# Fitting a nanobody to a spermidine acetyltransferase

How does a protein grip a surface that is already comfortable in water? This site on spermidine N(1)-acetyltransferase from Piscirickettsia is mostly polar, with carboxylates and amides spread over helix, strand and loop, and only a little exposed hydrocarbon. A binder has to repay each polar group for the water it displaces.

Our binder is a 118-residue nanobody. All the structures and outcomes here come from computation, and none has been measured.

Target sequence: MDIYIRGYESNDAEDLHRIFSQKSVYSNTFQLPTPSLDKIIAKYQQRLEHNNQYSFVAVDKQLDQVIGESTISIPDTLRRSHSASFGIIVDENYRGQGIGSLLTCHVIDFCFNWLGKIRIELEVYSQNQAAIALYEKHGFKIEGHCKNYALYQGKYTDGYLMAKLKED

Starting nanobody: QVQLQESGGGLVQAGGSLRLSCAASGSISSFYRMGWYRQAPGKEREFVAAIYRGDVIKYADSVKGRFTISRDNAKNTVYLQMNSLKPEDTAVYYCAVTDYLNVANPYWGQGTQVTVSS

Backbone model:
Amino acid sequence: MDIYIRGYESNDAEDLHRIFSQKSVYSNTFQLPTPSLDKIIAKYQQRLEHNNQYSFVAVDKQLDQVIGESTISIPDTLRRSHSASFGIIVDENYRGQGIGSLLTCHVIDFCFNWLGKIRIELEVYSQNQAAIALYEKHGFKIEGHCKNYALYQGKYTDGYLMAKLKED
Amino acid sequence: QVQLQESGGGLVQAGGSLRLSCAASGSISSFYRMGWYRQAPGKEREFVAAIYRGDVIKYADSVKGRFTISRDNAKNTVYLQMNSLKPEDTAVYYCAVTDYLNVANPYWGQGTQVTVSS
Repeated sequence: MDIYIRGYESNDAEDLHRIFSQKSVYSNTFQLPTPSLDKIIAKYQQRLEHNNQYSFVAVDKQLDQVIGESTISIPDTLRRSHSASFGIIVDENYRGQGIGSLLTCHVIDFCFNWLGKIRIELEVYSQNQAAIALYEKHGFKIEGHCKNYALYQGKYTDGYLMAKLKED
Repeated sequence: QVQLQESGGGLVQAGGSLRLSCAASGSISSFYRMGWYRQAPGKEREFVAAIYRGDVIKYADSVKGRFTISRDNAKNTVYLQMNSLKPEDTAVYYCAVTDYLNVANPYWGQGTQVTVSS
């Protein structure tokens, strides 16, 4: 499977809408079920125009289809400008093929070596053991346990704050 | 089951034009996108163009400005208008249709040969 990463382009919104429509994807993010295509288009257009957000996509090279995405967000607060946060989504038909690791490695390199950040953060639901294992493999550590963090199928789930610090 | 039949290939001089057609039959109401791919001798199959159900269109950089993808929903047919053809466009052209529920495994046609002579 040939997978590569490139910057988000406006033509990618259809593929991203498809991915956000998948139950395993929206259940493990803040995305509500049955997402509007127009709202996905607007969200990513705003990200293109915002200087503190960088969106990347993972592409199946043979089919030229977007199958994953990550967005890096930089806080507007100057005293937190040394940090970045990010999220990852992967098409459920492409799970188990290292795409999450590829996106995570790209985020780490981009944040540490090109944006000059020293802290990368993320939030993950406590039941998402696959994602937690992925981030721990890449050197992220749990820094916080957030009780009743988000609504999940009618019940509240806990979340973890995880971070990776740049080594000296 | 979806069945795809390409047509419109052939031999053409450099600078000429061809129009490929792909007729789809079977249960196609769940199609996510329809597209064209090509494979030259000794090379891997590569993306050419796609049209999504929502009418978003994508082109490979190598064909942008020269090729136009379109479709006729009444006939369940996708077209590829190929203008300003170059010898480098010589390949077998495949139609592909992608199911919304299984985008990793599109349905493929059998291909049509396009040959561009210098």

Residues are numbered sequentially along each chain, without an antibody numbering scheme. At the start, the nanobody's Y32, Y52 and K58 face an acidic stretch of the target made up of D12, E14 and D15. The nanobody's R33 reaches the target's L63 to Q65, while its framework and the end of CDR3 gather around L63. The rest of CDR3 meets the target's R18, Q65, N93 and Y94.

Each variant is made from, and compared with, the best design so far, which we call the working design. Mutations are always in the nanobody.

## 1. N102L

N102L is expected to weaken binding sharply. The original CDR3 asparagine only grazes the target's N93, yet with leucine the complex has no reliable predicted arrangement. So slight a contact cannot explain the loss, though a polar residue may be important to the loop's shape.

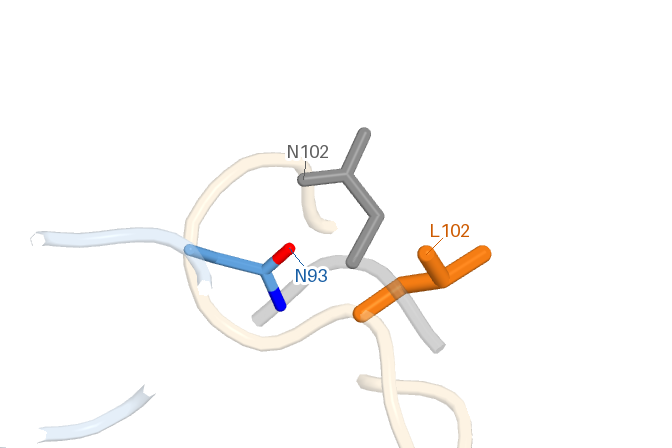
N102L beside the target's N93, with the old side chain in gray, the new one in orange and the target in blue. Only one of the repeated predictions is pictured each time, with dashes for its possible hydrogen bonds; some don't hold up in repeat predictions, and the text doesn't count them.

## 2. L101P

The predicted effect of L101P on binding is a large reduction. The leucine's backbone hydrogen-bonds to the target's N93, whereas proline hardly reaches that residue. The nanobody's Y32 also loses its hydrogen bond to the target's R18. Proline has no backbone NH and restricts the chain's angles, either of which could spoil this part of CDR3.

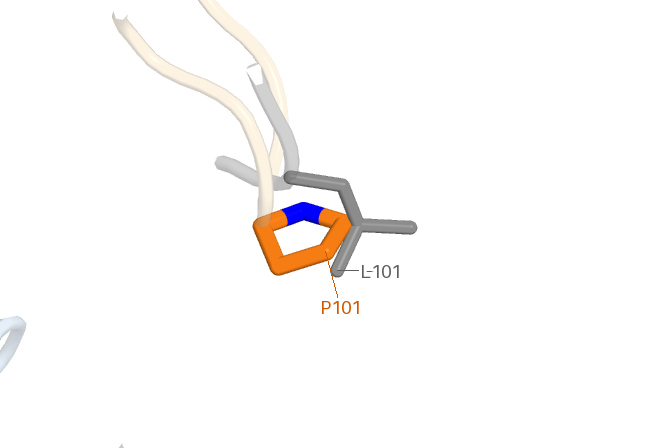
L101P, with no target residue near enough to be drawn.

## 3. Y52R and G54K

Together, Y52R and G54K may make the nanobody a much weaker binder. The tyrosine lies against the target's E14 and D15 and hydrogen-bonds to D15, while the glycine just brushes E14. The variant cannot be placed with confidence. Adding positive charge opposite acids is evidently not enough, although we cannot tell which mutation does the damage.

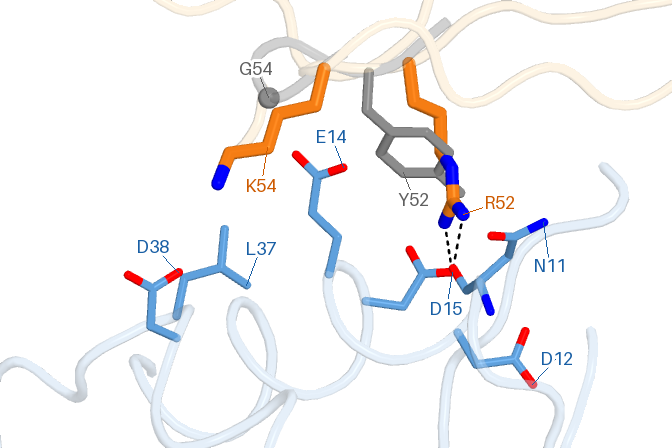
Y52R and G54K with the target's N11, D12, E14, D15, L37 and D38.

## 4. Y52W

Y52W is expected to weaken binding. Like tyrosine, tryptophan rests on the target's E14 and D15 and hydrogen-bonds to D15. The difference appears at the nanobody's K58, which leaves the target's N11, gives up its salt bridges to D12 and D15, and pairs with D64. The larger ring seems to keep its own contacts at a neighbor's expense.

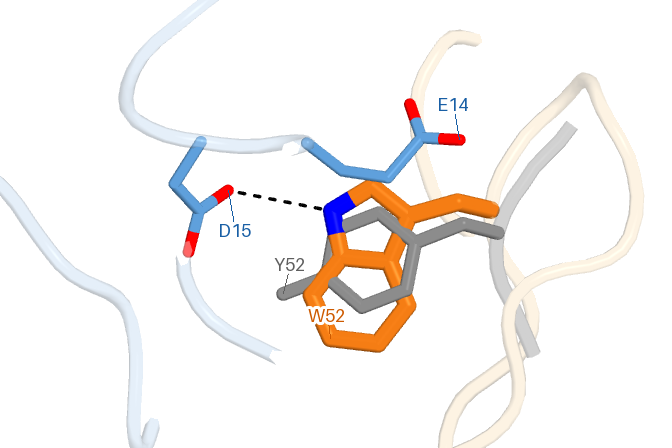
Y52W with the target's E14 and D15.

## 5. Y32R and K58Q

The modelled effect of Y32R with K58Q is a steep drop in binding. Y32 hydrogen-bonds to the backbone of the target's E14 and D15, and to D15 and R18. K58 forms salt bridges with the target's D12 and D15, despite sitting near its positive R6.

No dependable complex emerges for the variant. Glutamine cannot form salt bridges, and the new arginine could be repelled by the target's R18, so either mutation might be responsible.

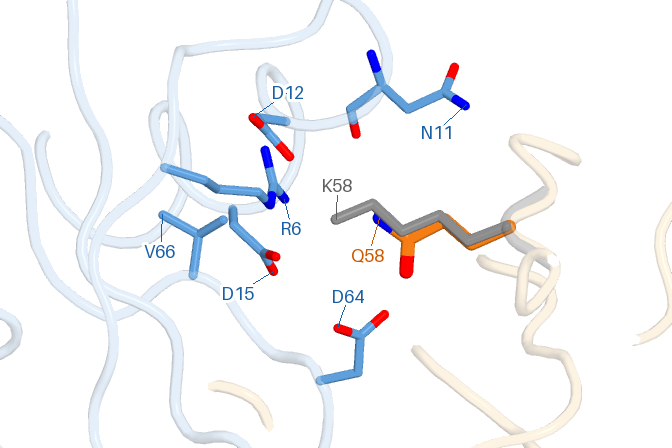
K58Q, laid onto the earlier design's pose, with the target's R6, N11, D12, D15, D64 and V66.

## 6. R33M and Y100F

R33M and Y100F are predicted to leave the nanobody far less potent at binding. R33 hydrogen-bonds to the target's Q65 and to the backbone of L63 and D64, and Y100 leans on the target's R18. The variant's position on the target is uncertain. Methionine cannot donate arginine's hydrogen bonds, which makes it a plausible cause, but the loss of the tyrosine hydroxyl could matter too.

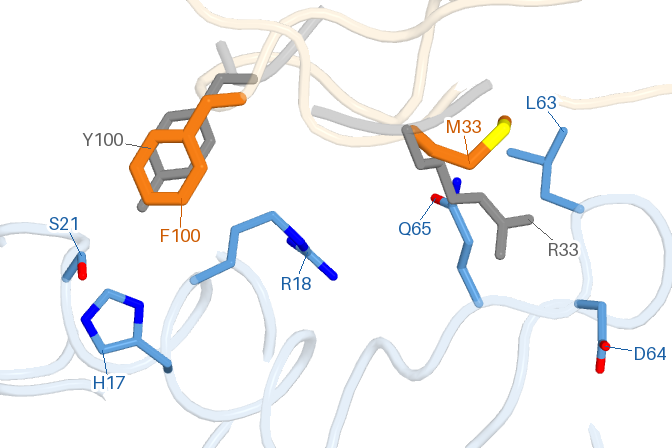
R33M and Y100F with the target's H17, R18, S21, L63, D64 and Q65.

## 7. V103T

V103T is expected to leave binding about as it is. Threonine has nearly valine's shape, and it keeps both the contact with the target's R18 and the backbone hydrogen bond to Q65. It adds hydrogen bonds to the target's D91 and N93, while the nanobody's L101 loses its own to N93. That trade, plus the cost of stripping water from a hydroxyl, may cancel any gain. The working design keeps valine.

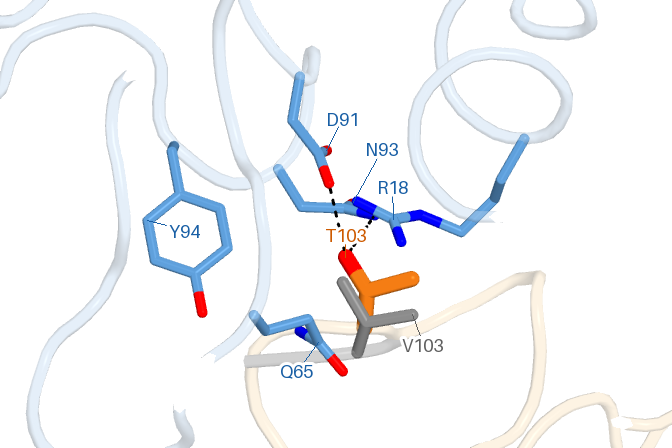
V103T with the target's R18, Q65, D91, N93 and Y94.

## 8. I57M

The computed effect of I57M is essentially neutral. Isoleucine and methionine both make only glancing contact with the target's N11, so this CDR2 side chain probably contributes little to the interface. Isoleucine stays.

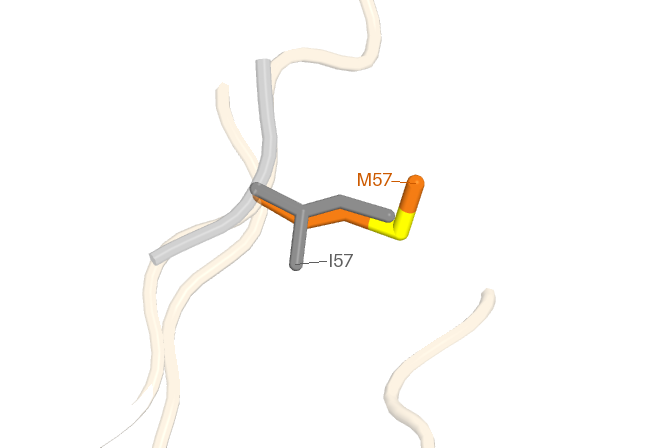
I57M, with no target residue within drawing range.

## 9. R33F and A104M

R33F with A104M may greatly reduce the nanobody's affinity, and the prediction settles on no convincing complex. Phenylalanine cannot reproduce R33's hydrogen bonds to the target's L63, D64 and Q65. Methionine, meanwhile, adds bulk where a small alanine sits against the target's Y94. Lost bonds and crowding are both possible explanations.

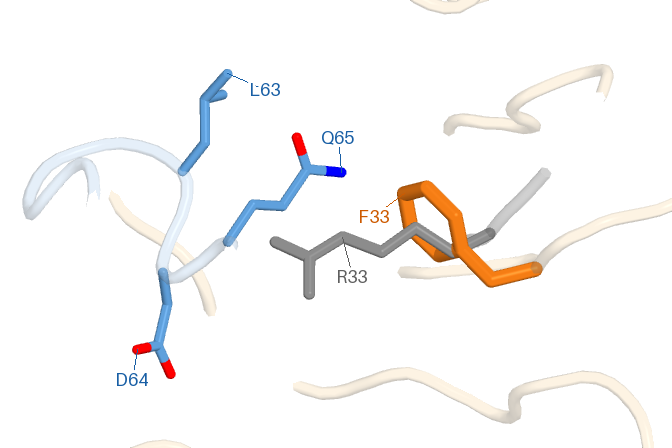
R33F with the target's L63, D64 and Q65.

## 10. L101N and N102D

L101N and N102D together are expected to improve binding. Locally, little changes: position 101 keeps its backbone hydrogen bond to the target's N93, and position 102 still only skims that residue. The nanobody's V103 gains contact with the target's Q65. Its R33 loses snug contact with Q65 and a hydrogen bond to the D64 backbone, and its Y32 stops hydrogen-bonding to the target's R18.

These contacts do not explain the gain. A more polar loop may suit these polar surroundings, which would also fit N102L, but neither mutation can be credited alone. Both enter the working design.

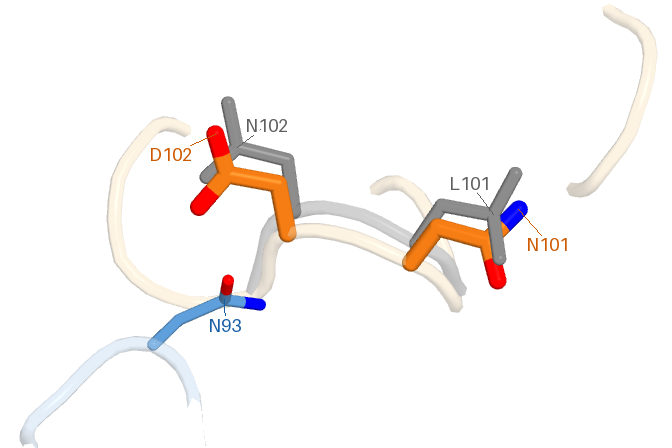
L101N and N102D beside the target's N93.

## 11. K58R and V103L

The predicted effect of K58R with V103L is a severe loss of binding. Both look conservative, yet the variant has no trustworthy placement. Arginine brings a broader charged group to where lysine pairs with the target's D12 and D15, close to its R6. Leucine lengthens a side chain that lies against the target's R18 and Q65. Either could be a poor fit.

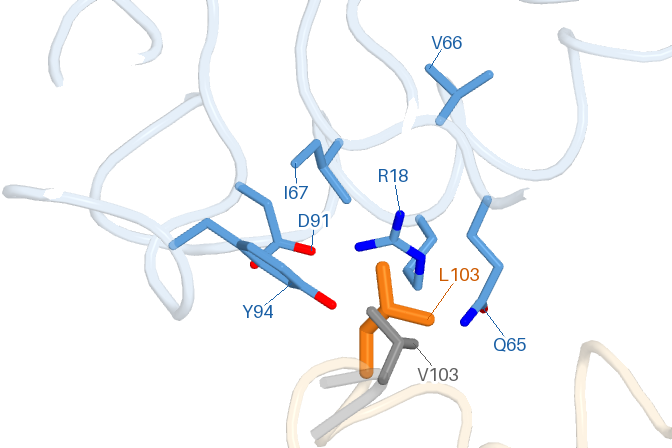
V103L with the target's R18, Q65, V66, I67, D91 and Y94.

## 12. T98M

T98M may make the nanobody a stronger binder. Threonine has no consistent contact with the target, whereas the longer methionine reaches its L63 and Q65. The nanobody's R33 also recovers its hydrogen bond to the target's D64 backbone, although its V56 slips away from the target's E14.

A flexible, nonpolar chain suits an exposed leucine, and the gain probably comes from filling unused space beside it. M98 joins the working design.

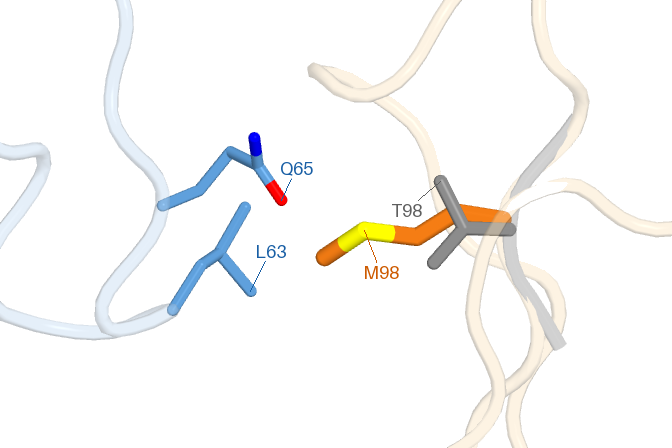
T98M with the target's L63 and Q65.

## 13. V103L

V103L on its own is expected to weaken binding substantially. Leucine touches the target's R18 and Q65 just as valine does, but other contacts suffer. The nanobody's Y32, M98 and P106 come away from the target's E14, Q65 and L63, respectively, while its V56 regains E14.

Since threonine is tolerated here, the position seems to need a compact, beta-branched shape. Leucine could therefore account for the result of variant 11, leaving the effect of K58R unknown.

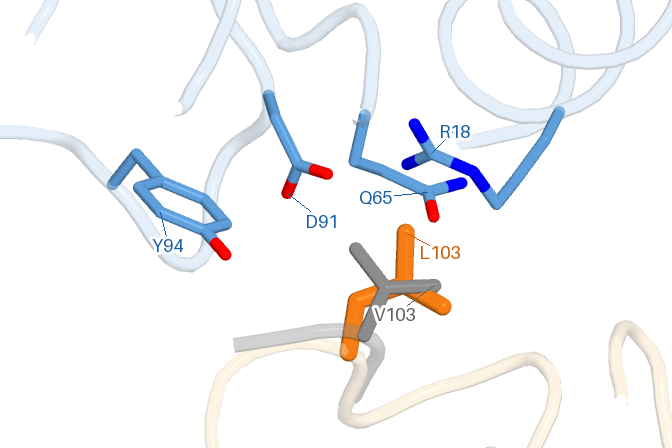
V103L with the target's R18, Q65, D91 and Y94.

## 14. P106L

The modelled effect of P106L is a large reduction in binding. Proline sits against the target's L63, and with leucine the binding arrangement becomes uncertain. Both side chains are nonpolar, so the difference may lie in proline's compact ring and the constraint it places on the end of CDR3.

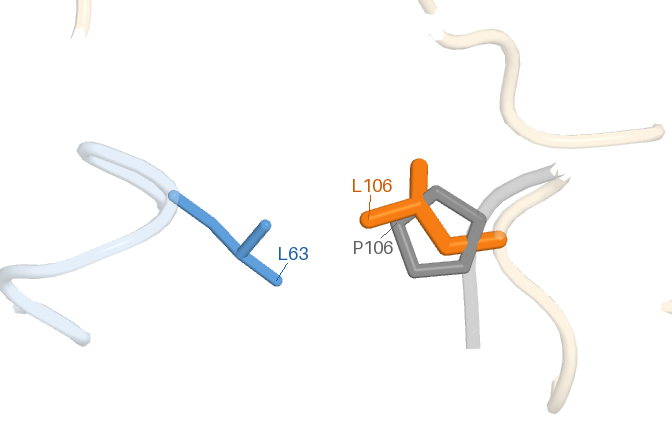
P106L, laid onto the earlier design's pose, with the target's L63.

## 15. Y52K

Y52K may render the nanobody less potent at binding. Lysine keeps contact with the target's E14 and replaces tyrosine's packing and hydrogen bond at D15 with a salt bridge. As with Y52W, however, the nanobody's K58 abandons the target's N11, D12 and D15 for D64.

A neutral ring and a charged chain produce the same shift, so charge alone is an unlikely explanation. Tyrosine appears to fit in a way that lets K58 share the acidic patch.

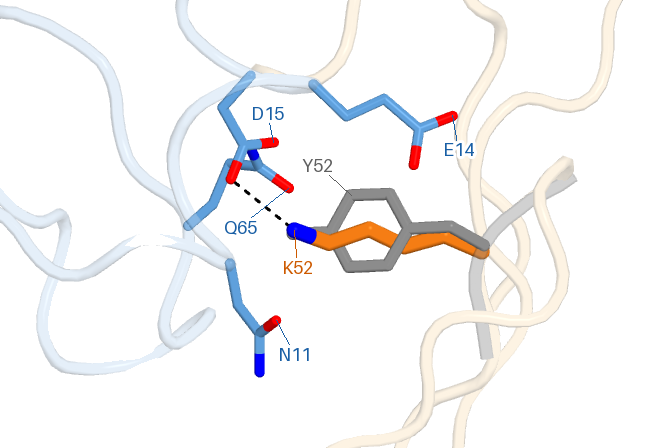
Y52K with the target's N11, E14, D15 and Q65.

## 16. V56T

V56T is expected to improve binding. In the working design, valine contacts only the target's N11. Threonine keeps that contact, adds packing against the target's E14, and hydrogen-bonds to E14 through both side chain and backbone.

Swapping a methyl for a hydroxyl preserves the shape while giving a carboxylate a partner. Unlike the same swap at position 103, it costs no contact elsewhere, which may be why it pays. T56 is carried forward.

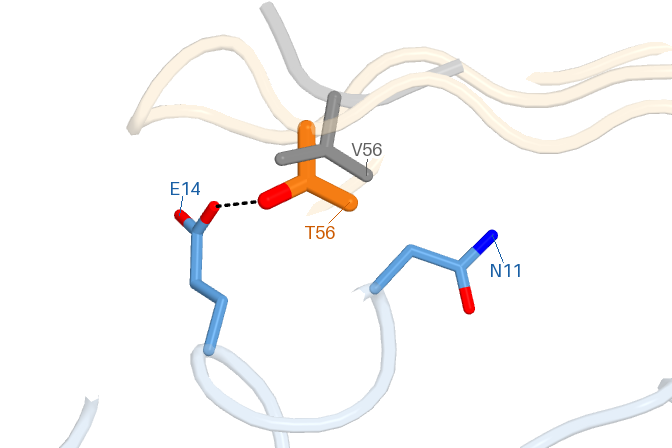
V56T with the target's N11 and E14.

## 17. R33A

The computed effect of R33A is a major loss of binding. Arginine hydrogen-bonds to the target's Q65 and the backbone of L63 and D64, while alanine makes no lasting contact. The nanobody's Y52 picks up a hydrogen bond to the target's Q65, but M98 and V103 lose their hold on the target's L63 and Q65, respectively.

Arginine thus seems both to bind this segment and to support the packing around it. That fits the paired variants containing R33M and R33F.

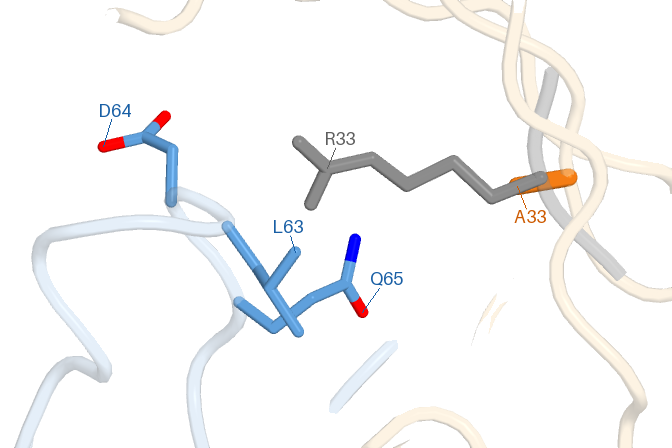
R33A with the target's L63, D64 and Q65.

## 18. P106L with T56 in place

P106L is again predicted to make the nanobody a weaker binder, though less drastically than in variant 14. This time leucine takes over proline's contact with the target's L63, but the nanobody's framework W108 loses its own. The bulkier side chain may crowd out its neighbor, so proline stays.

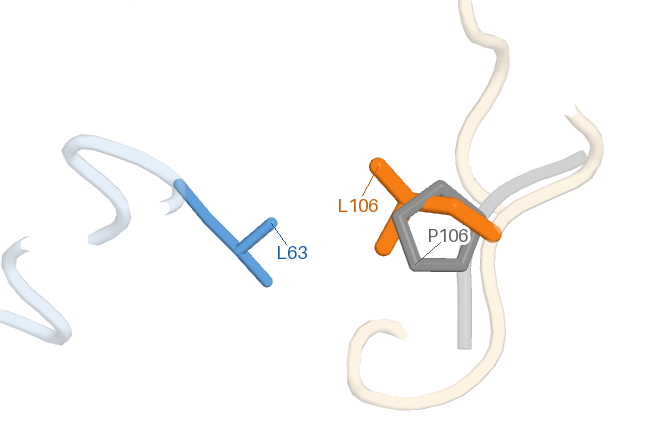
P106L with the target's L63.

## The final design

The best design overall is the one from variant 16, carrying V56T, T98M, L101N and N102D. It is predicted to bind far better than the starting nanobody, and its interface is modelled with confidence.

Final nanobody: QVQLQESGGGLVQAGGSLRLSCAASGSISSFYRMGWYRQAPGKEREFVAAIYRGDTIKYADSVKGRFTISRDNAKNTVYLQMNSLKPEDTAVYYCAVMDYNDVANPYWGQGTQVTVSS

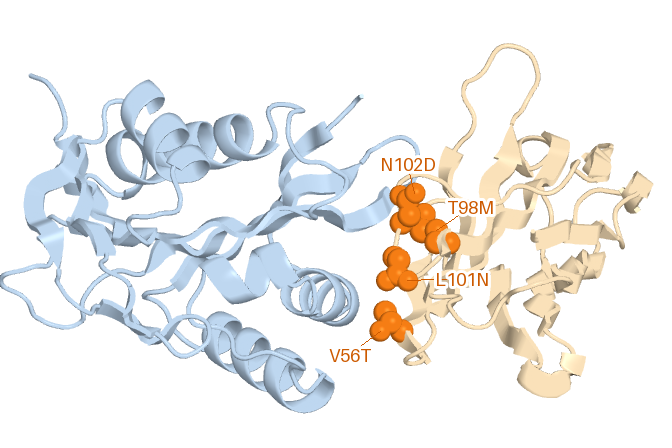
The whole final complex, with the target in pale blue, the nanobody in pale orange and the side chains that differ from the start as orange spheres.

## What this target wants

Opposite the target's D12, E14 and D15, the predictions favor well-placed hydrogen-bond donors: tyrosine at nanobody position 52 and threonine at 56. The nanobody's Y32 and K58 complete this network, although neither is tested alone.

Along the target's L63 to Q65, they favor arginine at nanobody position 33, with its long reach to the backbone. The target's L63 is the place for nonpolar contact, supplied by the nanobody's M98 and P106 alongside framework Y37 and W108. Against the target's R18 and Q65, nanobody position 103 does best with a compact valine or threonine. Near the target's N93, the polar nanobody pair N101 and D102 is preferred, with position 101 hydrogen-bonding through its backbone.

The predictions argue against removing the nanobody's R33, replacing Y52 with a larger ring or a positive charge, putting proline at 101, or putting leucine at 102, 103 or 106. They favor side chains that add a contact while leaving their neighbors' contacts largely intact.